Student: The target is a catechol 2,3-dioxygenase-like lactoylglutathione lyase family enzyme.

Target sequence: MEFASVRIITADVARLVAFYERVLGVRAAWATAQFAELTAAGGTLAIAGEGTVPLFAPGSARPADNRSVIIEFLVDDVDRAHRDLAGVAADVVTEPTTMPWGNRSLLFRDPDGNLLNLFTPVTPEAVERFARRPRAQPLTREPSAAAEAAPAHRG

Starting minibinder: MSEAERRERARLKARRREIIALEIRLYDRIRELEEAGDPAYREEIERLFEALSRAESALIEVKRRLGDPYSAQFIMMLKGLREQTREQLRRMQ

This is the structural model for those sequences.
């Protein structure tokens, strides 16, 4: 079993895609005007128009109806992201704050009201935990002269 | 793959991008006119949906030529569902 994607159903695909392109700094891959994907290192965020819903289960999803799922992105520097996203992330819930579990988090809503958490691990324990993420880089490594002279723990 | 095949694939990919961009503009215009709520726009909205259907048909063909029959099937099903729904709405009048 592999995690493939999360799909957001929306009434305005182009608007929501433009928002996530700016937040994530990537270009969407469009299959059609009603379906696009944004791919990051750890997975895919799919954005689909509400007209696609009857193709798999009529009435099973609605735009702007997420009250429980938080969409989370690990970023290199959440304080910089907050500054860079001024004007895009107008609906800020929590400015960057270091949480008790060691992540520094920016919480804000997308145009459909979905809650996003952009976060950076900042305590030693949190940094250690995220340094070991399975999808951070290619699985196979060839030893180098530098690797033989230095510990392999560098990221 | 030959150089001729590479050129043809690049042409098809450019055409795909152009069609999707057109579809996005058509959806935006339809939404704008529907939000205005003015019955005077009814015929223009219909023409926009007809243009959308033509763009989708072109996109299906491009997807098939690029060797992506599953994506083409998805678009065909989406187009069909929208056309059926709109036909049902017309009959309710």
């Amino acid at each position: 079993m592999e995690f493939a994607s999360v799909r957001i159903i929306t009434a305005d695909v182009a608007r929501l895609v433009a928002f996530y392109e700016r937040v994530l700094g990537v270009r969407a891959a469009w299959a059609t005007a009603q379906f696009a994907e944004l791919t990051a290192a750890g997975g895919t965020l799919a954005i689909a128009g509400e007209g696609t819903v009857p193709l798999f289960a009529p009435g099973s999803a609605r735009p702007a109806d997420n009250r429980s799922v938080i969409i989370e992105f690990l970023v290199d520097d959440v304080d910089r992201a907050h500054r860079d996203l001024a004007g895009v992330a107008a609906d800020v819930v929590t400015e960057p704050t270091t949480m008790p579990w060691g992540n520094r988090s920016l919480l804000f809503r997308d145009p459909d009201g979905n809650l996003l958490n952009l976060f950076t691990p900042v305590t030693p324990e949190a940094v250690e935990r995220f340094a070991r993420r399975p999808r951070a880089q290619p699985l196979t490594r060839e030893p180098s002269a530098a690797a033989e002279a230095a510990p392999a723990h560098r990221g | 793959m030959s150089e001729a095949e590479r050129r043809e694939r690049a042409r098809l990919k450019a055409r795909r991008r152009e069609i999707i961009a057109l579809e996005i503009r058509l959806y935006d215009r339809i939404r704008e006119l529907e939000e205005a709520g003015d019955p005077a726009y009814r015929e223009e909205i219909e023409r926009l949906f007809e243009a959308l259907s033509r763009a989708e048909s072109a996109l299906i063909e491009v997807k098939r030529r690029l060797g992506d029959p599953y994506s083409a099937q998805f678009i065909m099903m989406l187009k069909g569902l929208r056309e059926q729904t709109r036909e049902q709405l017309r009959r309710m009048q």

Tutor: Every structure and outcome here reflects how a computer model sees the interface, and none is a laboratory measurement.

Student: What happens with Y27E and I75Y in the binder?

Tutor: Computed binding drops sharply. Y27, on helix 1, lies against the target's A33 and Q34, while I75, on helix 3, rests on the target's T32. The variant has no reliable pose. Trading a ring for a charge, or crowding T32, could each be responsible. The starting design remains our template.

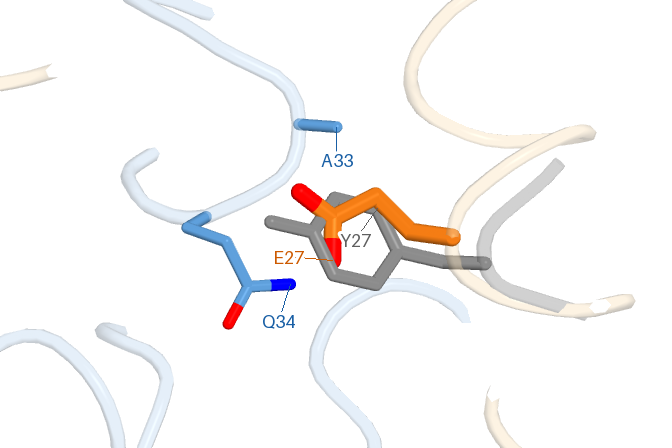
Y27E laid onto the earlier pose beside target A33 and Q34, with the old side chain gray, the new one orange and target residues blue. Only one of the repeated predictions is pictured each time, with dashes for its possible hydrogen bonds; the discussion ignores those that don't recur across predictions.

Student: How about I20P with K63F?

Tutor: That is a predicted loss. On helix 1, P20 still touches the target's W30 and T32, though proline tends to strain a helix. On helix 2, F63 rests against target A31 but cannot make lysine's hydrogen bond to its backbone. Binder I24 gains target A14, and binder R31 stops packing on target D12. Either substitution could be costly.

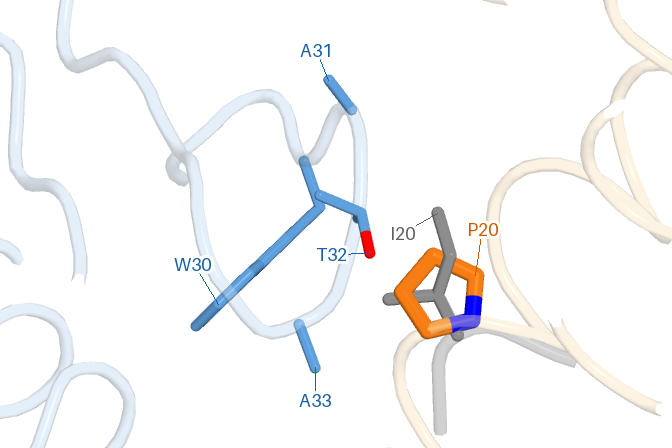
I20P with target W30, A31, T32 and A33.

Student: And E18R with R82Q?

Tutor: Computed binding goes up, and this becomes the template. Neither position, on helices 1 and 3 respectively, touches the target steadily before or after, so direct contacts don't explain it. The pose shifts: binder F74 trades target L55 for A31, binder M77 gains F35 and T52, and binder L78 leaves Q34 and T52.

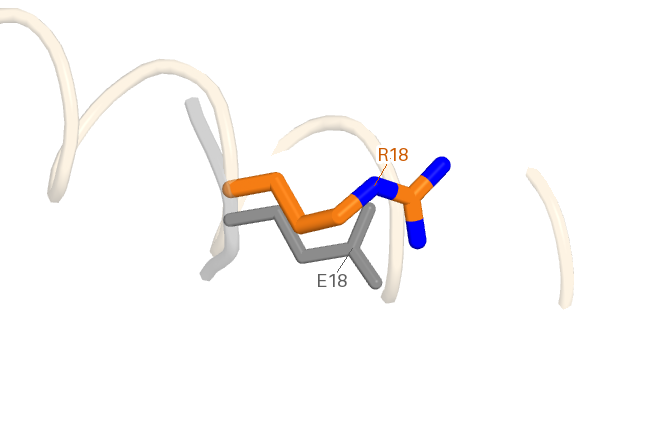
E18R, with no target residue near enough to draw.

Student: What do F74Y and L81F do on helix 3?

Tutor: They bring a large predicted loss. F74 sits against the target's A31, T32 and F35, whereas Y74 here misses F35. L81 touches the target's Q34 and G51, and the bulkier F81 touches Q34 and T52 instead. The extra bulk may unsettle the helix, but this pair alone cannot tell us which substitution matters.

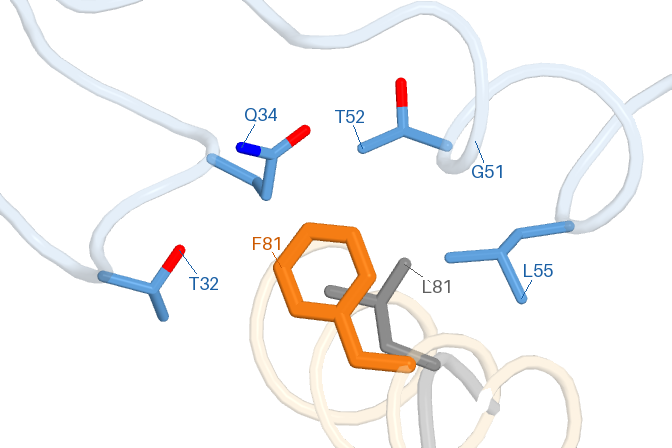
L81F among target T32, Q34, G51, T52 and L55.

Student: Suppose we take L59I and F74M.

Tutor: Computed binding falls a long way. L59, on helix 2, only grazes target T32, and I59 has no steady contact. M74 keeps target A31 but loses T32 and F35, while binder M77 and L81 lose target L55 and G51 respectively. A flexible chain may replace the flat ring poorly, though L59I could contribute.

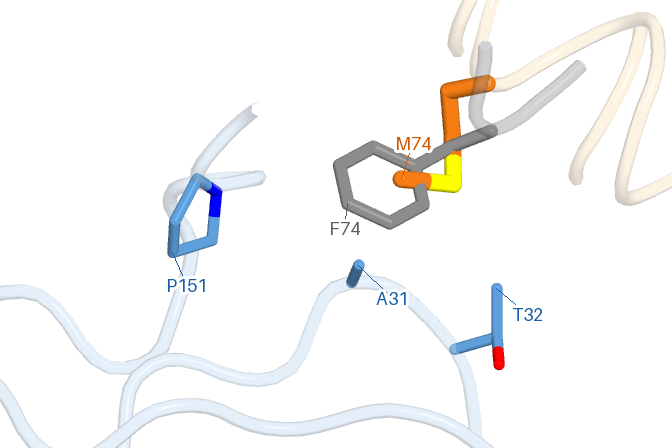
F74M near target A31, T32 and P151, with the old binder laid onto the new pose.

Student: What about two leucines, I24L and F74L?

Tutor: The predicted loss is again large. On helix 1, L24 retains isoleucine's contacts with target W30 and A33. L74, however, reaches only target A31, the pose moves, and binder M77 loses target T52. Hydrophobicity alone seems insufficient at 74, although I24L may share the blame.

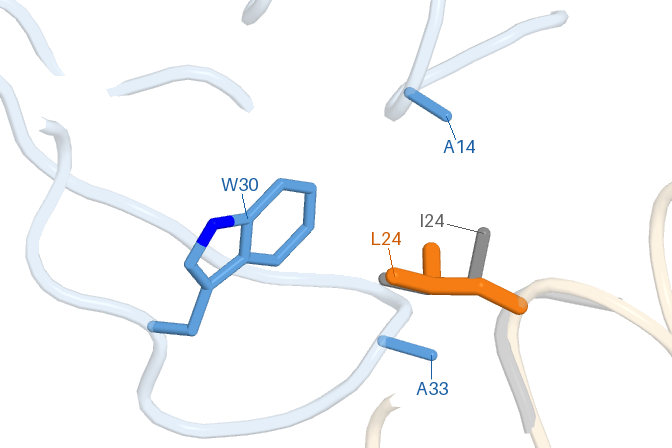
I24L near target A14, W30 and A33, with the old binder laid onto the new pose.

Student: And F74Q by itself?

Tutor: Computed binding goes down. Glutamine holds on to target A31 but gives up T32 and F35, and binder M77 again loses target T52. This time the cost belongs to position 74. I infer that the ring spans these target residues and helps seat helix 3.

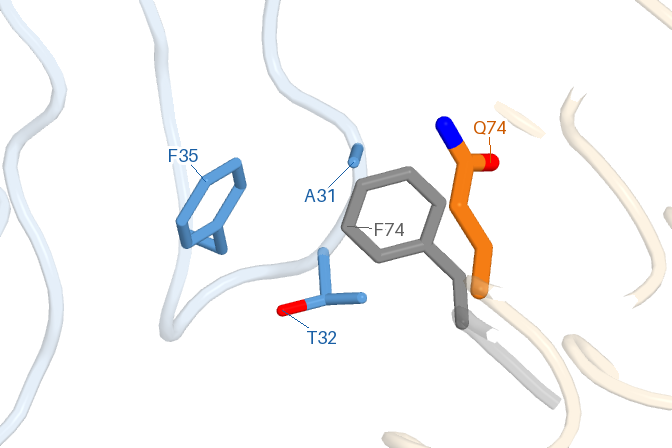
F74Q beside target A31, T32 and F35.

Student: How do E23N and I24L fare?

Tutor: They give a steep predicted loss, with no dependable pose. In the template's helix 1, E23 just brushes target A33, and I24 lies on W30 and A33. Asparagine is shorter, uncharged and less suited to helices, while leucine branches differently from isoleucine. Their effects can't be separated here.

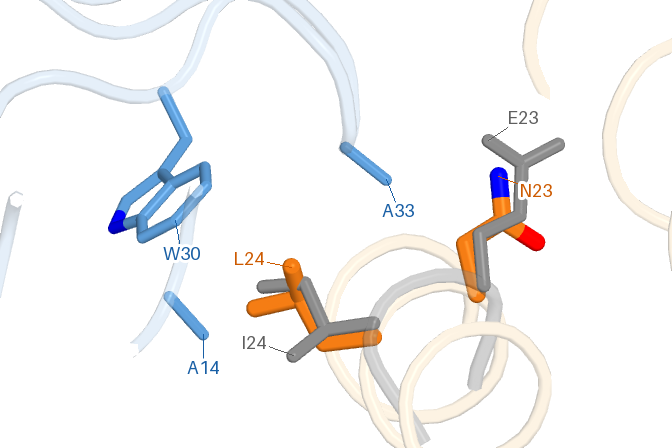
I24L and E23N laid onto the earlier pose near target A14, W30 and A33.

Student: What does F74Y do alone?

Tutor: Computed binding is essentially unchanged, so the template keeps F74. Tyrosine preserves the contacts with target A31, T32 and F35, which supports the idea that an aromatic ring suits this site. It also suggests that the earlier paired loss comes from L81F, alone or in combination with the tyrosine.

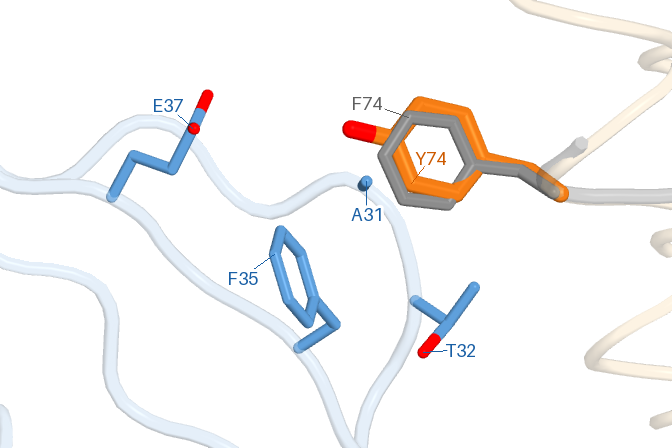
F74Y with target A31, T32, F35 and E37.

Student: What about Y27T?

Tutor: It produces a predicted loss. The tyrosine covers the target's A33 and Q34, while threonine only skims Q34. A small side chain probably cannot reach far enough from helix 1 to lie across this loop.

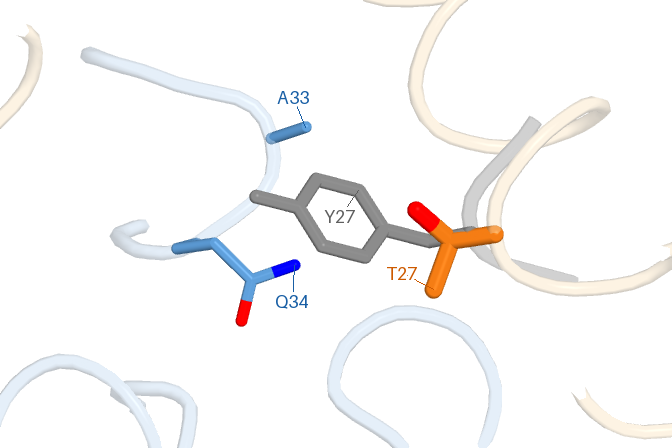
Y27T beside target A33 and Q34.

Student: And Y27M together with R31Y?

Tutor: Computed binding goes down heavily, and the model settles on no trustworthy pose. Besides losing the ring over target A33 and Q34, helix 1 loses R31, which forms a salt bridge with target D12 and a hydrogen bond to the backbone of target A11. Tyrosine cannot supply that positive charge. Both changes plausibly hurt.

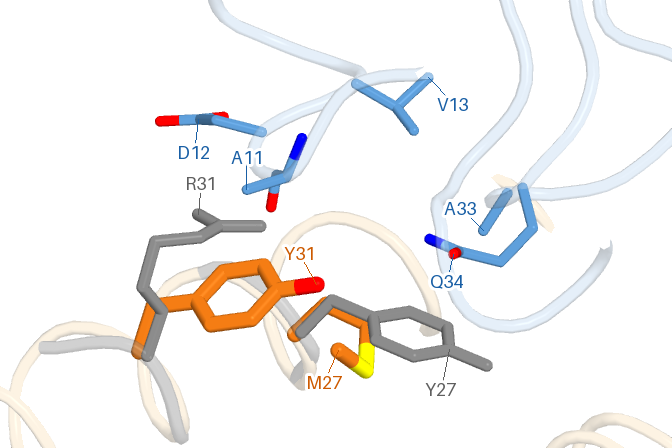
R31Y and Y27M laid onto the earlier pose near target A11, D12, V13, A33 and Q34.

Student: What comes of I24Q with F74V?

Tutor: The pair is a predicted loss. Q24 keeps target A33 but loses W30, whose broad ring probably prefers a nonpolar partner. V74 touches only target A31, like the other nonaromatic replacements so far. Binder E23 and L81 pick up target A33 and T52 respectively, apparently without compensating.

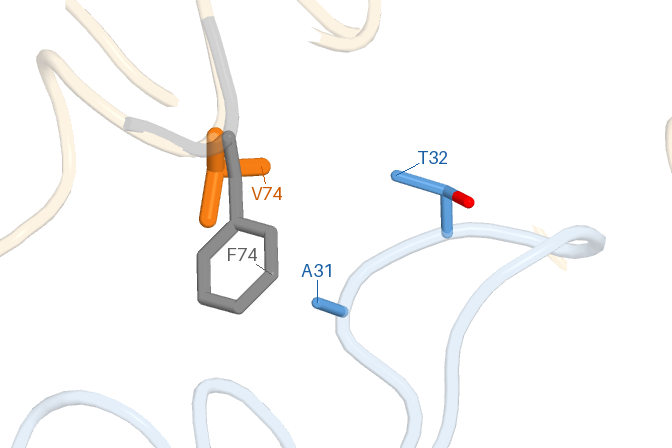
F74V near target A31 and T32, with the old binder laid onto the new pose.

Student: What if we reverse a charge with E23R?

Tutor: Computed binding plunges, and no convincing pose remains. The template's light contact with target A33 hardly explains that. In the starting design, though, E23 hydrogen bonds to target T32 and the backbone of A33. Perhaps this spot needs a compact hydrogen bond acceptor with glutamate's reach, whereas arginine is a long, positive donor.

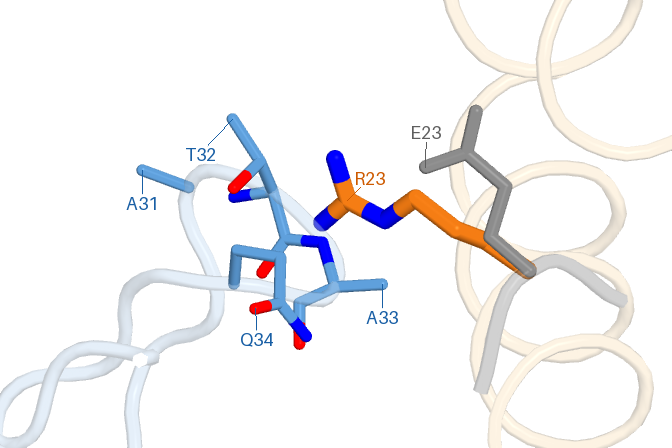
E23R laid onto the earlier pose by target A31, T32, A33 and Q34.

Student: How about E3P and M76F?

Tutor: We get a predicted gain, and both join the template. Position 3, at the start of helix 1 where proline is usually tolerated, has no steady target contact either way. On helix 3, M76 has none either, but F76 lightly touches target L55. Binder E23 also settles against target A33. These modest changes don't establish which substitution helps.

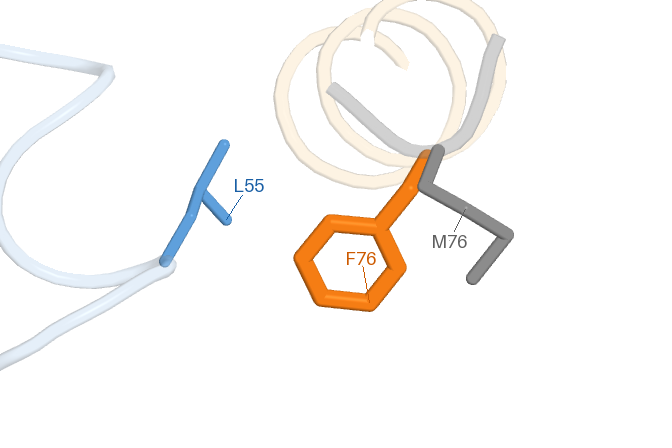
M76F beside target L55.

Student: What happens with I24Q and F74D?

Tutor: A large predicted loss follows, leaving the pose uncertain. Both nonpolar side chains are gone, I24 from target W30 and A33, and F74 from target A31, T32 and F35. Burying aspartate's charge against that largely nonpolar patch is probably costly, on top of any effect of Q24.

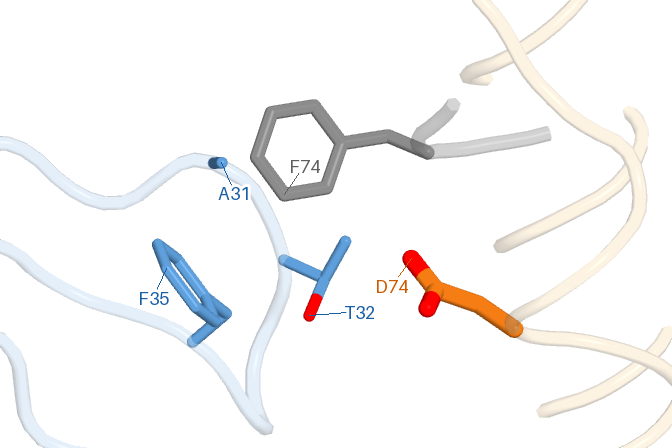
F74D laid onto the earlier pose by target A31, T32 and F35.

Student: And I20W with K63F?

Tutor: Computed binding is far lower, with no well-defined pose. Tryptophan may be too large for the place I20 occupies against target W30 and T32. Phenylalanine again lacks a donor for the backbone of target A31. Neither substitution is isolated, so both explanations are tentative.

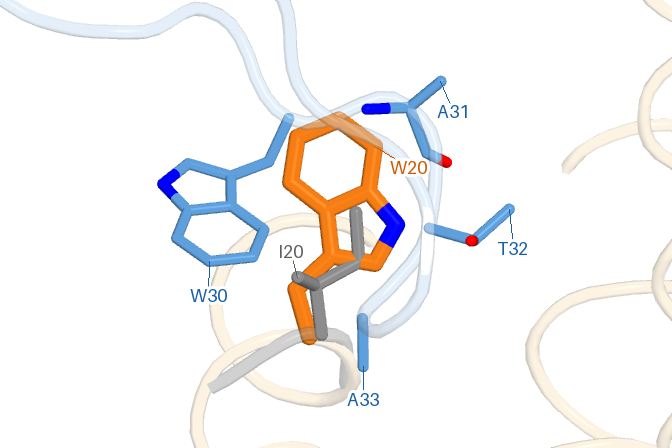
I20W laid onto the earlier pose near target W30, A31, T32 and A33.

Student: What does K63Y do?

Tutor: It raises computed binding and is carried into the template. Like lysine, tyrosine hydrogen bonds to the backbone of target A31, presumably through the hydroxyl that phenylalanine lacks. Binder I20 now also touches A31, and binder E23 hydrogen bonds to the backbone of target A33. A stiffer donor may hold this region in better register.

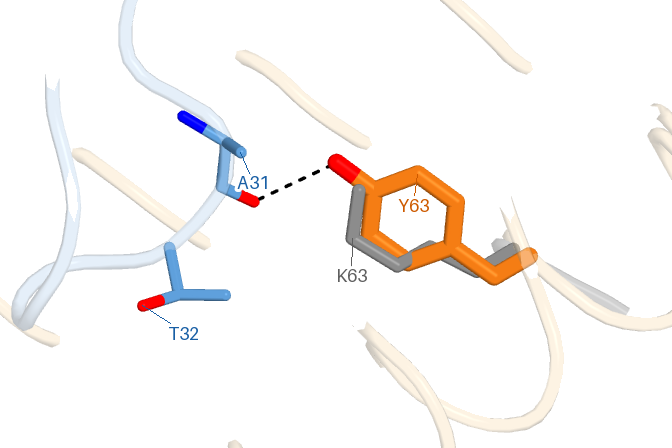
K63Y with target A31 and T32.

Student: And L78I?

Tutor: Computed binding stays about level, so the template keeps L78. Both side chains rest on target T32 from helix 3. Binder M77 gains target L55 while binder F74 loses T32, changes that may offset each other.

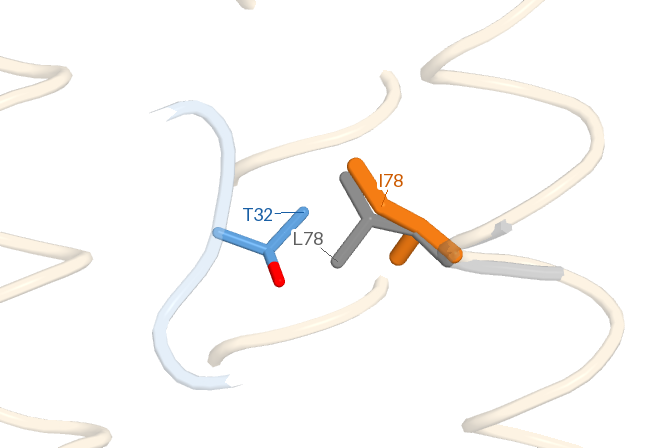
L78I beside target T32, with the old binder laid onto the new pose.

Student: Which design comes out best overall?

Tutor: The one carrying E3P, E18R, K63Y, M76F and R82Q. It shows a large predicted gain over the start, and its interface is modelled with confidence.

Final sequence: MSPAERRERARLKARRRRIIALEIRLYDRIRELEEAGDPAYREEIERLFEALSRAESALIEVYRRLGDPYSAQFIFMLKGLQEQTREQLRRMQ

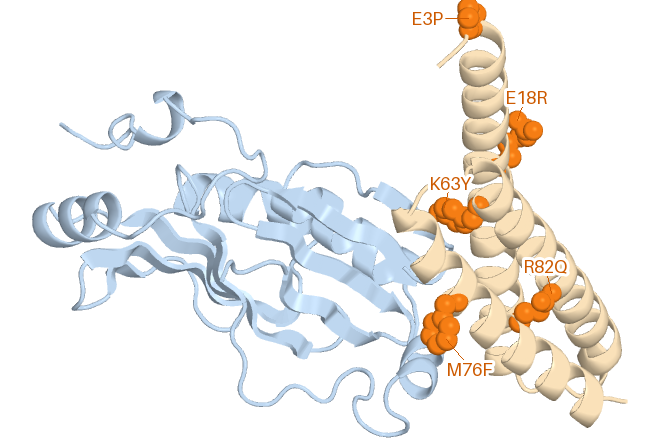
The whole final complex, with the target pale blue, the binder pale orange and side chains that differ from the start as orange spheres.

Student: So what does this target want from a binder?

Tutor: The predictions favor gripping the target's stretch from W30 to F35 with all three helices. On helix 1, that means medium nonpolar side chains, I20 and I24, against target W30, and the ring of Y27 over A33 and Q34. Binder E23 hydrogen bonds to the backbone of target A33, and binder R31 pairs with target D12. On helix 2, L59 rests on target T32, and tyrosine is favored at 63 as a donor to the backbone of target A31.

Helix 3 wants phenylalanine or tyrosine at 74, across target A31, T32 and F35. Around it, binder M77 covers F35 and T52, leucine or isoleucine at 78 meets T32, L81 touches Q34 and G51, and Q84 hydrogen bonds to the backbone of G51.

The predictions argue most directly against arginine at 23, threonine at 27 and glutamine at 74, and probably against phenylalanine at 81. On the weaker evidence of paired substitutions, also avoid other nonaromatic residues at 74, proline or tryptophan at 20, glutamine at 24, and losing the charge at 31 or the donor at 63.